The target was a DUF3565 domain-containing protein from Hyphomicrobiales, possibly just one domain of it, with this sequence: MWRLVVEAPFEEDIELAVIDDEGIHALIFPCQRLSGGWANALTGEMLEVHPTHWRAWKMQRCDACDLH

The starting antibody Fv, numbered sequentially along each chain, was: VH: EVQLQQSGGELAKPGASVKMSCKSSGYGFEYALFHWAKQAAGAGLEWIGYILPVQDKIAYNAAFKGKATLAADKSSSTAYMAAAALTSEDSAVYYCARIEGPSSHYWGQGTTLTVSS VL: DVLMTQAPLTLPVSLGDQASISCRSSQAPLHSDGNLFLEWYLQKPGQSPALLIYKISNRASGVPDRFSGSGSGTDFTLKISRVEAEDLGVYYCFQRLNGLFTFGGGTKLEIK

Co-folded model of the target and the binder:
Amino acid sequence: MWRLVVEAPFEEDIELAVIDDEGIHALIFPCQRLSGGWANALTGEMLEVHPTHWRAWKMQRCDACDLH
Amino acid sequence: EVQLQQSGGELAKPGASVKMSCKSSGYGFEYALFHWAKQAAGAGLEWIGYILPVQDKIAYNAAFKGKATLAADKSSSTAYMAAAALTSEDSAVYYCARIEGPSSHYWGQGTTLTVSS
Amino acid sequence: DVLMTQAPLTLPVSLGDQASISCRSSQAPLHSDGNLFLEWYLQKPGQSPALLIYKISNRASGVPDRFSGSGSGTDFTLKISRVEAEDLGVYYCFQRLNGLFTFGGGTKLEIK
Repeated sequence: MWRLVVEAPFEEDIELAVIDDEGIHALIFPCQRLSGGWANALTGEMLEVHPTHWRAWKMQRCDACDLH
Repeated sequence: EVQLQQSGGELAKPGASVKMSCKSSGYGFEYALFHWAKQAAGAGLEWIGYILPVQDKIAYNAAFKGKATLAADKSSSTAYMAAAALTSEDSAVYYCARIEGPSSHYWGQGTTLTVSS
Repeated sequence: DVLMTQAPLTLPVSLGDQASISCRSSQAPLHSDGNLFLEWYLQKPGQSPALLIYKISNRASGVPDRFSGSGSGTDFTLKISRVEAEDLGVYYCFQRLNGLFTFGGGTKLEIK
């Protein structure tokens, strides 16, 4: 599910996270990979973040479903 | 599919205030971006501002700062725009729109505001 | 603030003609691909705007392949290879850049 950030695609909206020994710390909005970094895919703002992992963005993600 | 239902048309006197609503269907209301545009009769679209509920983030076009106020209510899946100190220049159709992905852009039917002279 | 300038403001055509609409942004992005959030909308008479093109050149679902978008940096173009009656209306470019959104002034496509 989560994949290493070096593998992140340029063509789709993605979820970005830092995964460490305290857990998964994901950004709460869709992100876009650019040649010079990362952007908020909704606002177009450049982000100052250092993610470790990515996965495909899914607006319909269900919190109760994630408990399984 | 996502649908945006805007509140009904308004007739207002100069100096009054108005609050318009934009009810959204679909999942993920708080993770979507809602923005508003003004279109005066015979004119083009003019961007007012957006709200991104999950971040409590609001941004305005400088031309609408002090005129427009944006809000969102997650419990009713409704975005709001209020306008104060109305003049005849505020007469227009006001659209709300939802952006949730690169090609997932949805628009309401518009709310007509008429401010009497 | 970003200004989006469209040309022409009015584009009279005959059915079957090719049409070309330009859009210029007053602000270049910090990175060469930072301007990917450029869209084109069509507003048909009496209707709300509808998405035609996203990310400069990708057609939205249901949009015919006679529509194409191109451009980079500050200059963008929408082309219609063969205009049909259903294509008439006002075309807007729209940019989401650095947390601010901007519509172009619009281009009215009409039958001459």

All the structures and binding effects described here were predicted by computation, and none was measured.

The first trial changed heavy proline 102 to glutamate, and computed binding went down. The proline, in CDR-H3, had rested against the target's Asp13, and with glutamate the complex could not be placed reliably. Asp13 follows Glu11 and Glu12 in a target loop, so another negative charge was probably unwelcome there.

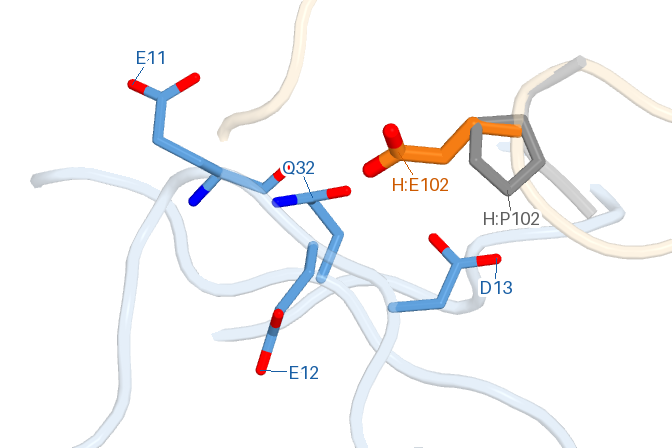
Heavy proline 102 to glutamate, overlaid on the earlier pose near target Glu11, Glu12, Asp13 and Gln32, with the old side chain gray, the new one orange and target residues blue. Only one of the repeated predictions is pictured each time, with dashes for its possible hydrogen bonds; the text counts only contacts that most of the models share.

Swapping heavy glutamate 100 to arginine, in the same loop, lowered computed binding. Glu100 had packed against the target's Met59, whereas the variant's pose was uncertain. The swap both reversed the charge and lengthened the side chain, and the contacts did not reveal which mattered.

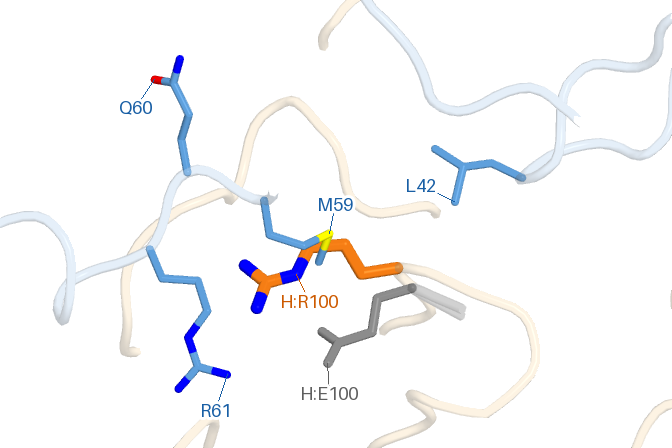
Heavy glutamate 100 to arginine, with target Leu42, Met59, Gln60 and Arg61.

With light glycine 99 to alanine, computed binding fell. This CDR-L3 glycine had made a backbone-to-backbone hydrogen bond with the target's Thr43, and adding just a methyl group left no trustworthy pose. Glycine can adopt backbone angles that other residues find costly, and the loop may have needed that freedom.

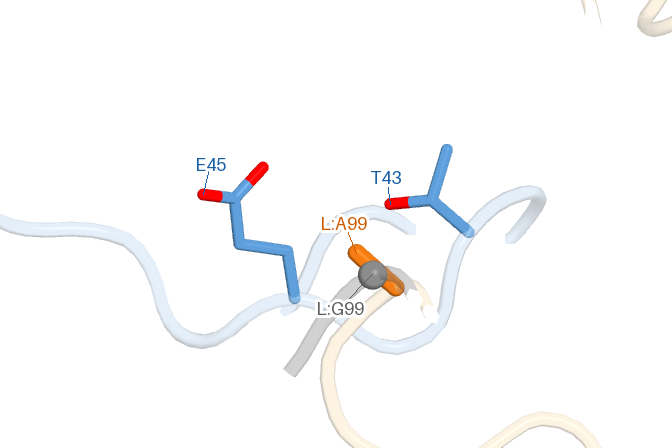
Light glycine 99 to alanine, beside target Thr43 and Glu45.

The next trial paired heavy glycine 28 to serine with light glycine 34 to valine, and computed binding went up. In CDR-H1, Gly28 had only grazed the target's Met59; serine packed against it and hydrogen-bonded to its backbone. In CDR-L1, Gly34 had brushed the target's Leu34, while valine made no lasting contact, although nearby light Phe37 picked up the target's Ala39. The serine offered the more obvious explanation, but neither swap was tested alone. Both were carried forward in the running best.

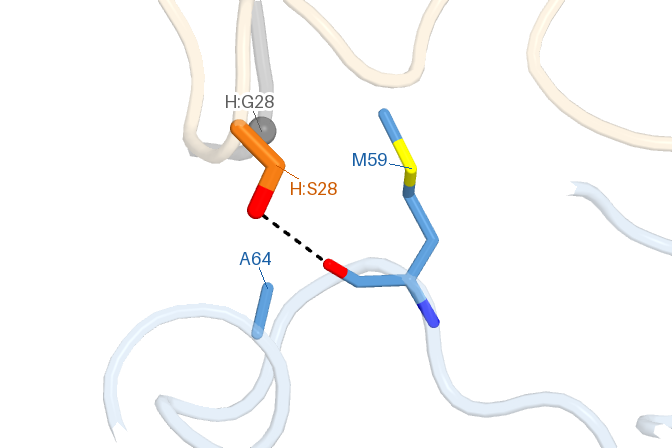
Heavy glycine 28 to serine, with target Met59 and Ala64.

Computed binding dropped when light arginine 96 was changed to lysine. From CDR-L3, the arginine had hydrogen-bonded to the backbones of the target's Ala41 and Leu42, and lysine kept only the bond to Ala41. Contacts shifted elsewhere too, including a new salt bridge from light Lys55 to the target's Asp13, without making up the difference. Positive charge alone seemed insufficient: arginine's broad guanidinium group is better shaped to span neighbouring carbonyls.

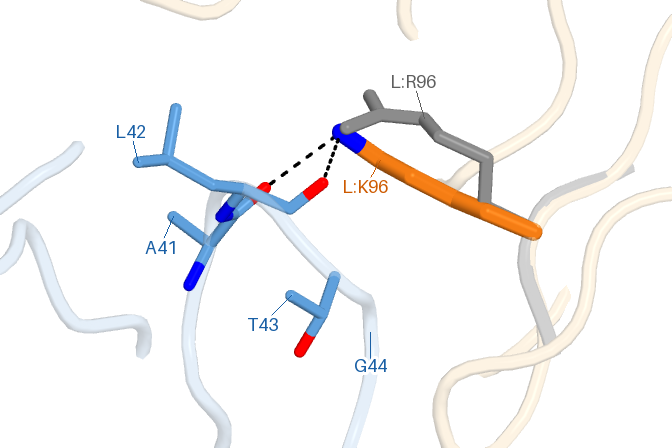
Light arginine 96 to lysine, with target Ala41, Leu42, Thr43 and Gly44.

Heavy tyrosine 50 to valine sent computed binding sharply down. The tyrosine, in CDR-H2, had packed on the target's Thr43, and the variant had no dependable pose. A short, branched side chain probably could not fill the space the ring had occupied.

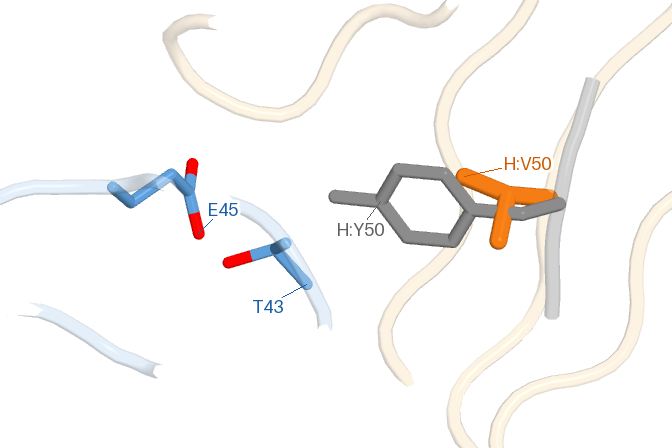
Heavy tyrosine 50 to valine, near target Thr43 and Glu45.

Changing heavy tyrosine 31 to lysine raised computed binding. In the running best, this CDR-H1 tyrosine had lain against the target's Ile28; lysine packed against the target's Trp57 and Met59 instead. Its flexible hydrocarbon stem may have fitted well along those large nonpolar side chains. Lys31 joined the running best.

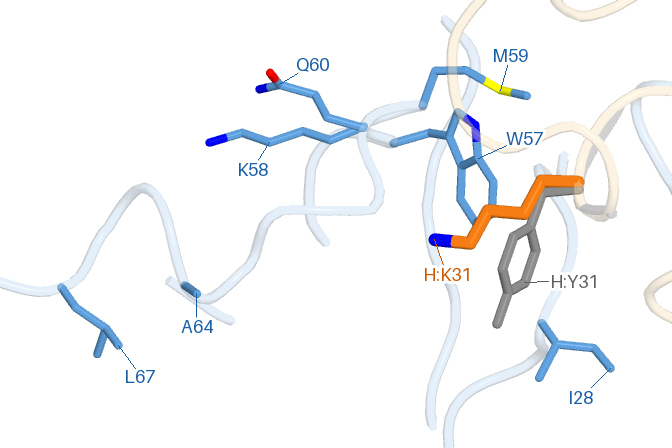
Heavy tyrosine 31 to lysine, among target Ile28, Trp57, Lys58, Met59, Gln60, Ala64 and Leu67.

Two CDR-L3 swaps came together, light leucine 97 to histidine and light asparagine 98 to histidine, and computed binding declined. Position 97 only skimmed the target's Thr43 and Gly44 with either residue. Asn98, however, had shared a backbone hydrogen bond with Gly44, and histidine merely brushed Gly44 and Glu45. Light His31 gained packing on the target's Met46. The missing hydrogen bond was a plausible cause of the decline, though the two swaps could not be separated.

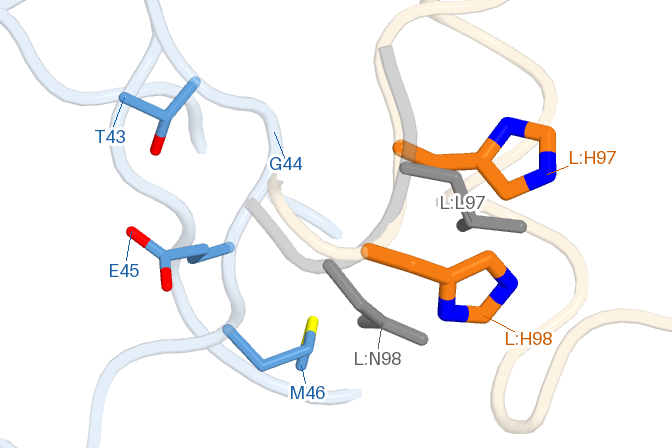
Light leucine 97 to histidine and asparagine 98 to histidine, along target Thr43, Gly44, Glu45 and Met46.

For heavy tyrosine 50 to isoleucine, computed binding went down steeply. As with valine, a residue that packed on the target's Thr43 was removed and no reliable pose emerged. The extra carbon was no remedy, suggesting that the site needed tyrosine's reach, flat ring or hydroxyl, beyond simple hydrophobicity.

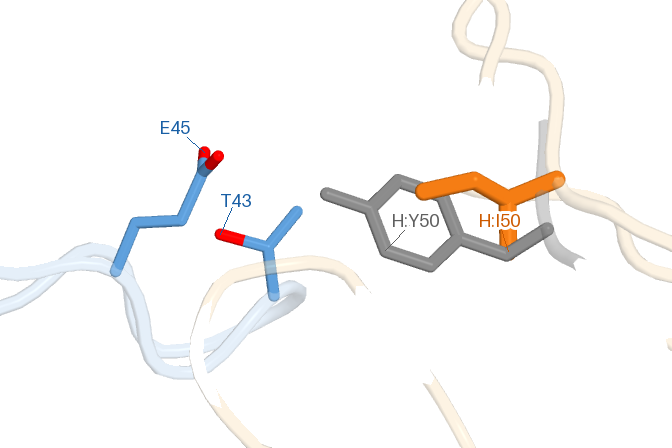
Heavy tyrosine 50 to isoleucine, near target Thr43 and Glu45.

Heavy proline 102 to serine moved computed binding up. Where proline had only packed against the target's Asp13, serine hydrogen-bonded to it through both backbone and side chain. Proline lacks a backbone NH, while serine supplies one along with a hydroxyl, and without glutamate's negative charge. That likely suited the acidic loop. Although heavy Gln55 lost a hydrogen bond to the target's Asn40, this design became the running best.

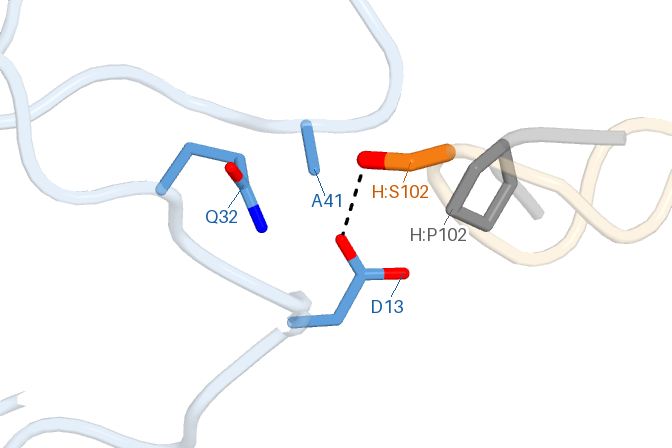
Heavy proline 102 to serine, with target Asp13, Gln32 and Ala41.

When light glycine 99 went to proline, computed binding decreased. Proline held no stable contact with the target, so the backbone bond to Thr43 vanished, and so did the one between light Asn98 and the target's Gly44. Asn98 packed on the target's Glu45 instead, and heavy Gln55 regained its bond to Asn40. The rigid ring had apparently disturbed a backbone pairing that extended beyond its own position.

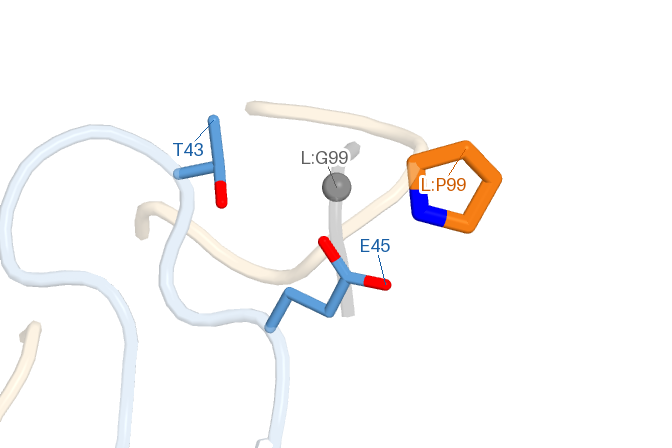
Light glycine 99 to proline, beside target Thr43 and Glu45.

Light phenylalanine 37 to valine also brought computed binding down. The CDR-L1 ring had covered the target's Gln32, Ala39, Ala41 and Gly44, while valine only just reached the last two. Alanine and glycine barely protrude from a surface, so a broad side chain was probably needed to lie against them.

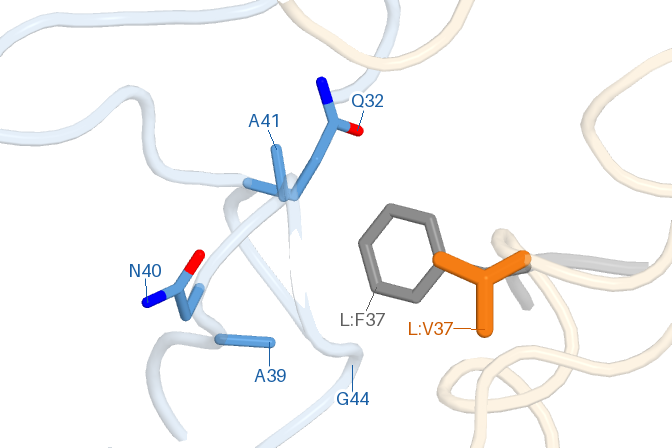
Light phenylalanine 37 to valine, facing target Gln32, Ala39, Asn40, Ala41 and Gly44.

After heavy leucine 33 to tyrosine, computed binding was lower. Locally, this CDR-H1 swap looked productive: tyrosine kept leucine's packing on the target's Leu42, added Thr43 and hydrogen-bonded to Asn40. New contacts appeared in other loops as well. But in CDR-H2, heavy Leu52, Val54 and Gln55 lost their packing on the target's Leu42, Ile28 and Phe29, respectively. The larger ring may have bought its own contacts by pushing that loop away from a hydrophobic patch.

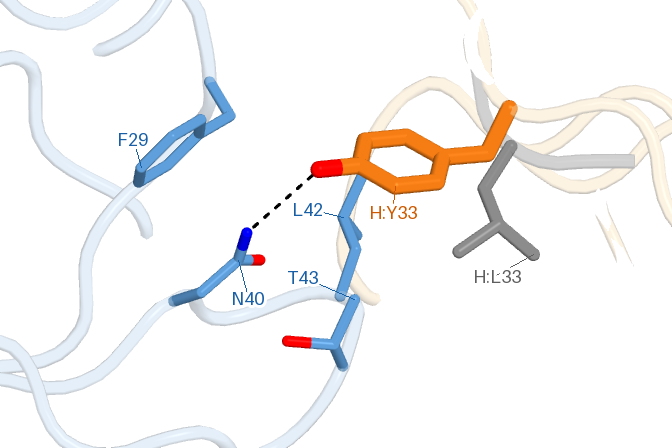
Heavy leucine 33 to tyrosine, with target Phe29, Asn40, Leu42 and Thr43.

Combining heavy lysine 57 to arginine with light asparagine 98 to threonine produced a large fall in computed binding. Lys57, in CDR-H2, had formed a salt bridge with the target's Glu45, and Asn98 had bonded to the backbone of the adjacent Gly44. The variant's pose was too uncertain to interpret. Arginine preserved the charge but changed the geometry, and threonine introduced a branch next to the backbone; either or both could have been responsible.

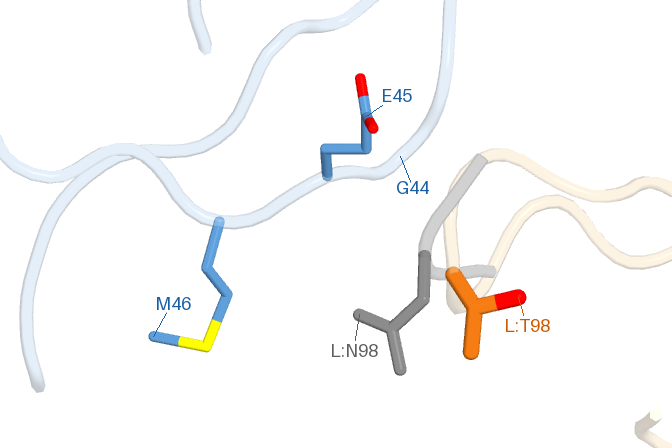
Light asparagine 98 to threonine, overlaid on the earlier pose near target Gly44, Glu45 and Met46.

Heavy arginine 98 to phenylalanine reduced computed binding. This arginine, at the base of CDR-H3, had scarcely touched the target's Met59, and phenylalanine made no persistent target contact. The larger changes lay elsewhere: heavy Ser28 lost its hydrogen bond and packing with Met59, and heavy Leu52 left the target's Leu42, though heavy Leu33 gained Thr43. The arginine may therefore have served mainly to position the surrounding loops.

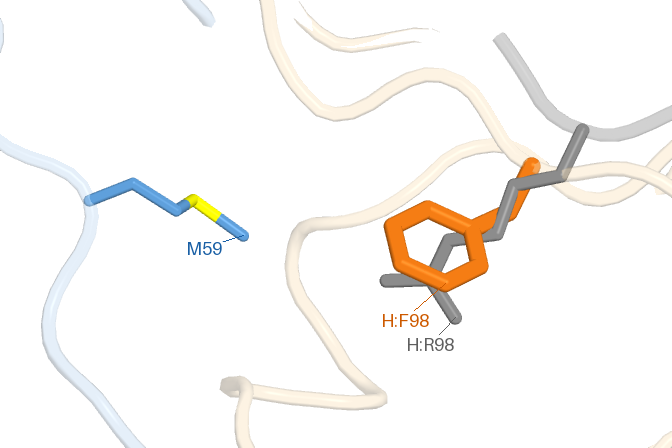
Heavy arginine 98 to phenylalanine, with target Met59.

With light glycine 99 to lysine, computed binding went down. Lysine made only glancing contact with the target's Thr43, and the backbone bonds from light positions 98 and 99 were both lost. Heavy Ser28 moved its hydrogen bond from the target's Met59 to Gln60, and new contacts by heavy Tyr27 and Ser102 did not compensate. Small, rigid and long side chains had now all fared worse here, which pointed to a need for glycine itself.

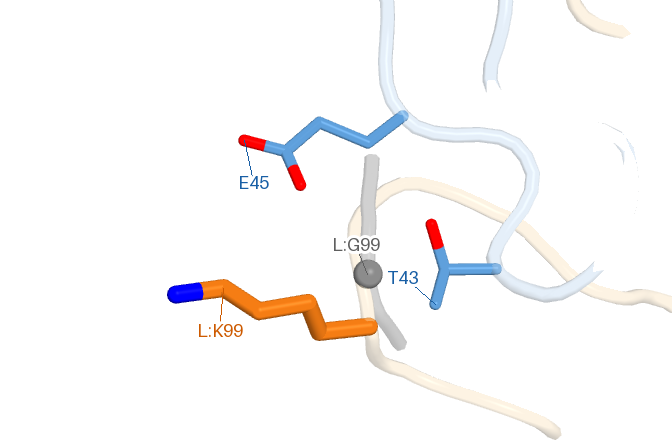
Light glycine 99 to lysine, beside target Thr43 and Glu45.

The best design overall carried heavy glycine 28 to serine, heavy tyrosine 31 to lysine, heavy proline 102 to serine and light glycine 34 to valine. Its computed binding was far above that of the start, and its interface was predicted with moderate confidence. The sequence was: VH: EVQLQQSGGELAKPGASVKMSCKSSGYSFEKALFHWAKQAAGAGLEWIGYILPVQDKIAYNAAFKGKATLAADKSSSTAYMAAAALTSEDSAVYYCARIEGSSSHYWGQGTTLTVSS VL: DVLMTQAPLTLPVSLGDQASISCRSSQAPLHSDVNLFLEWYLQKPGQSPALLIYKISNRASGVPDRFSGSGSGTDFTLKISRVEAEDLGVYYCFQRLNGLFTFGGGTKLEIK

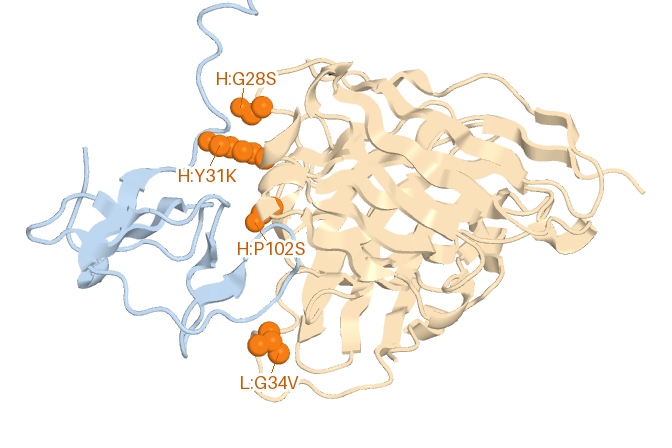
The whole final complex, with the target pale blue, the binder pale orange and the side chains that differ from the start as orange spheres.

So what did this target want? The predictions favored a close fit around its loop from Ala41 to Glu45. Light Arg96 bonded to the backbone of Ala41 and Leu42, light Asn98 and Gly99 paired with the backbone of Gly44 and Thr43, and heavy Lys57 supplied a positive charge for Glu45. Broad aromatic rings were preferred at heavy 50 and light 37, and a leucine at heavy 33, alongside heavy Leu52 on the target's Leu42.

Around that core, the predictions favored a small hydrogen-bond donor at heavy 102 for the target's Asp13. Near the target's Met59, they favored keeping heavy Glu100 and the supporting heavy Arg98; heavy Ser28 bonded there too, though it was only tested together with light Val34. Lysine was preferred to tyrosine at heavy 31, but its packing did not persist in the final model, leaving the reason uncertain.

The changes to avoid, by these predictions, were a negative charge facing the acidic loop, any side chain at light 99, smaller branched residues in place of those two aromatic rings, and added bulk that gained contacts at its neighbours' expense.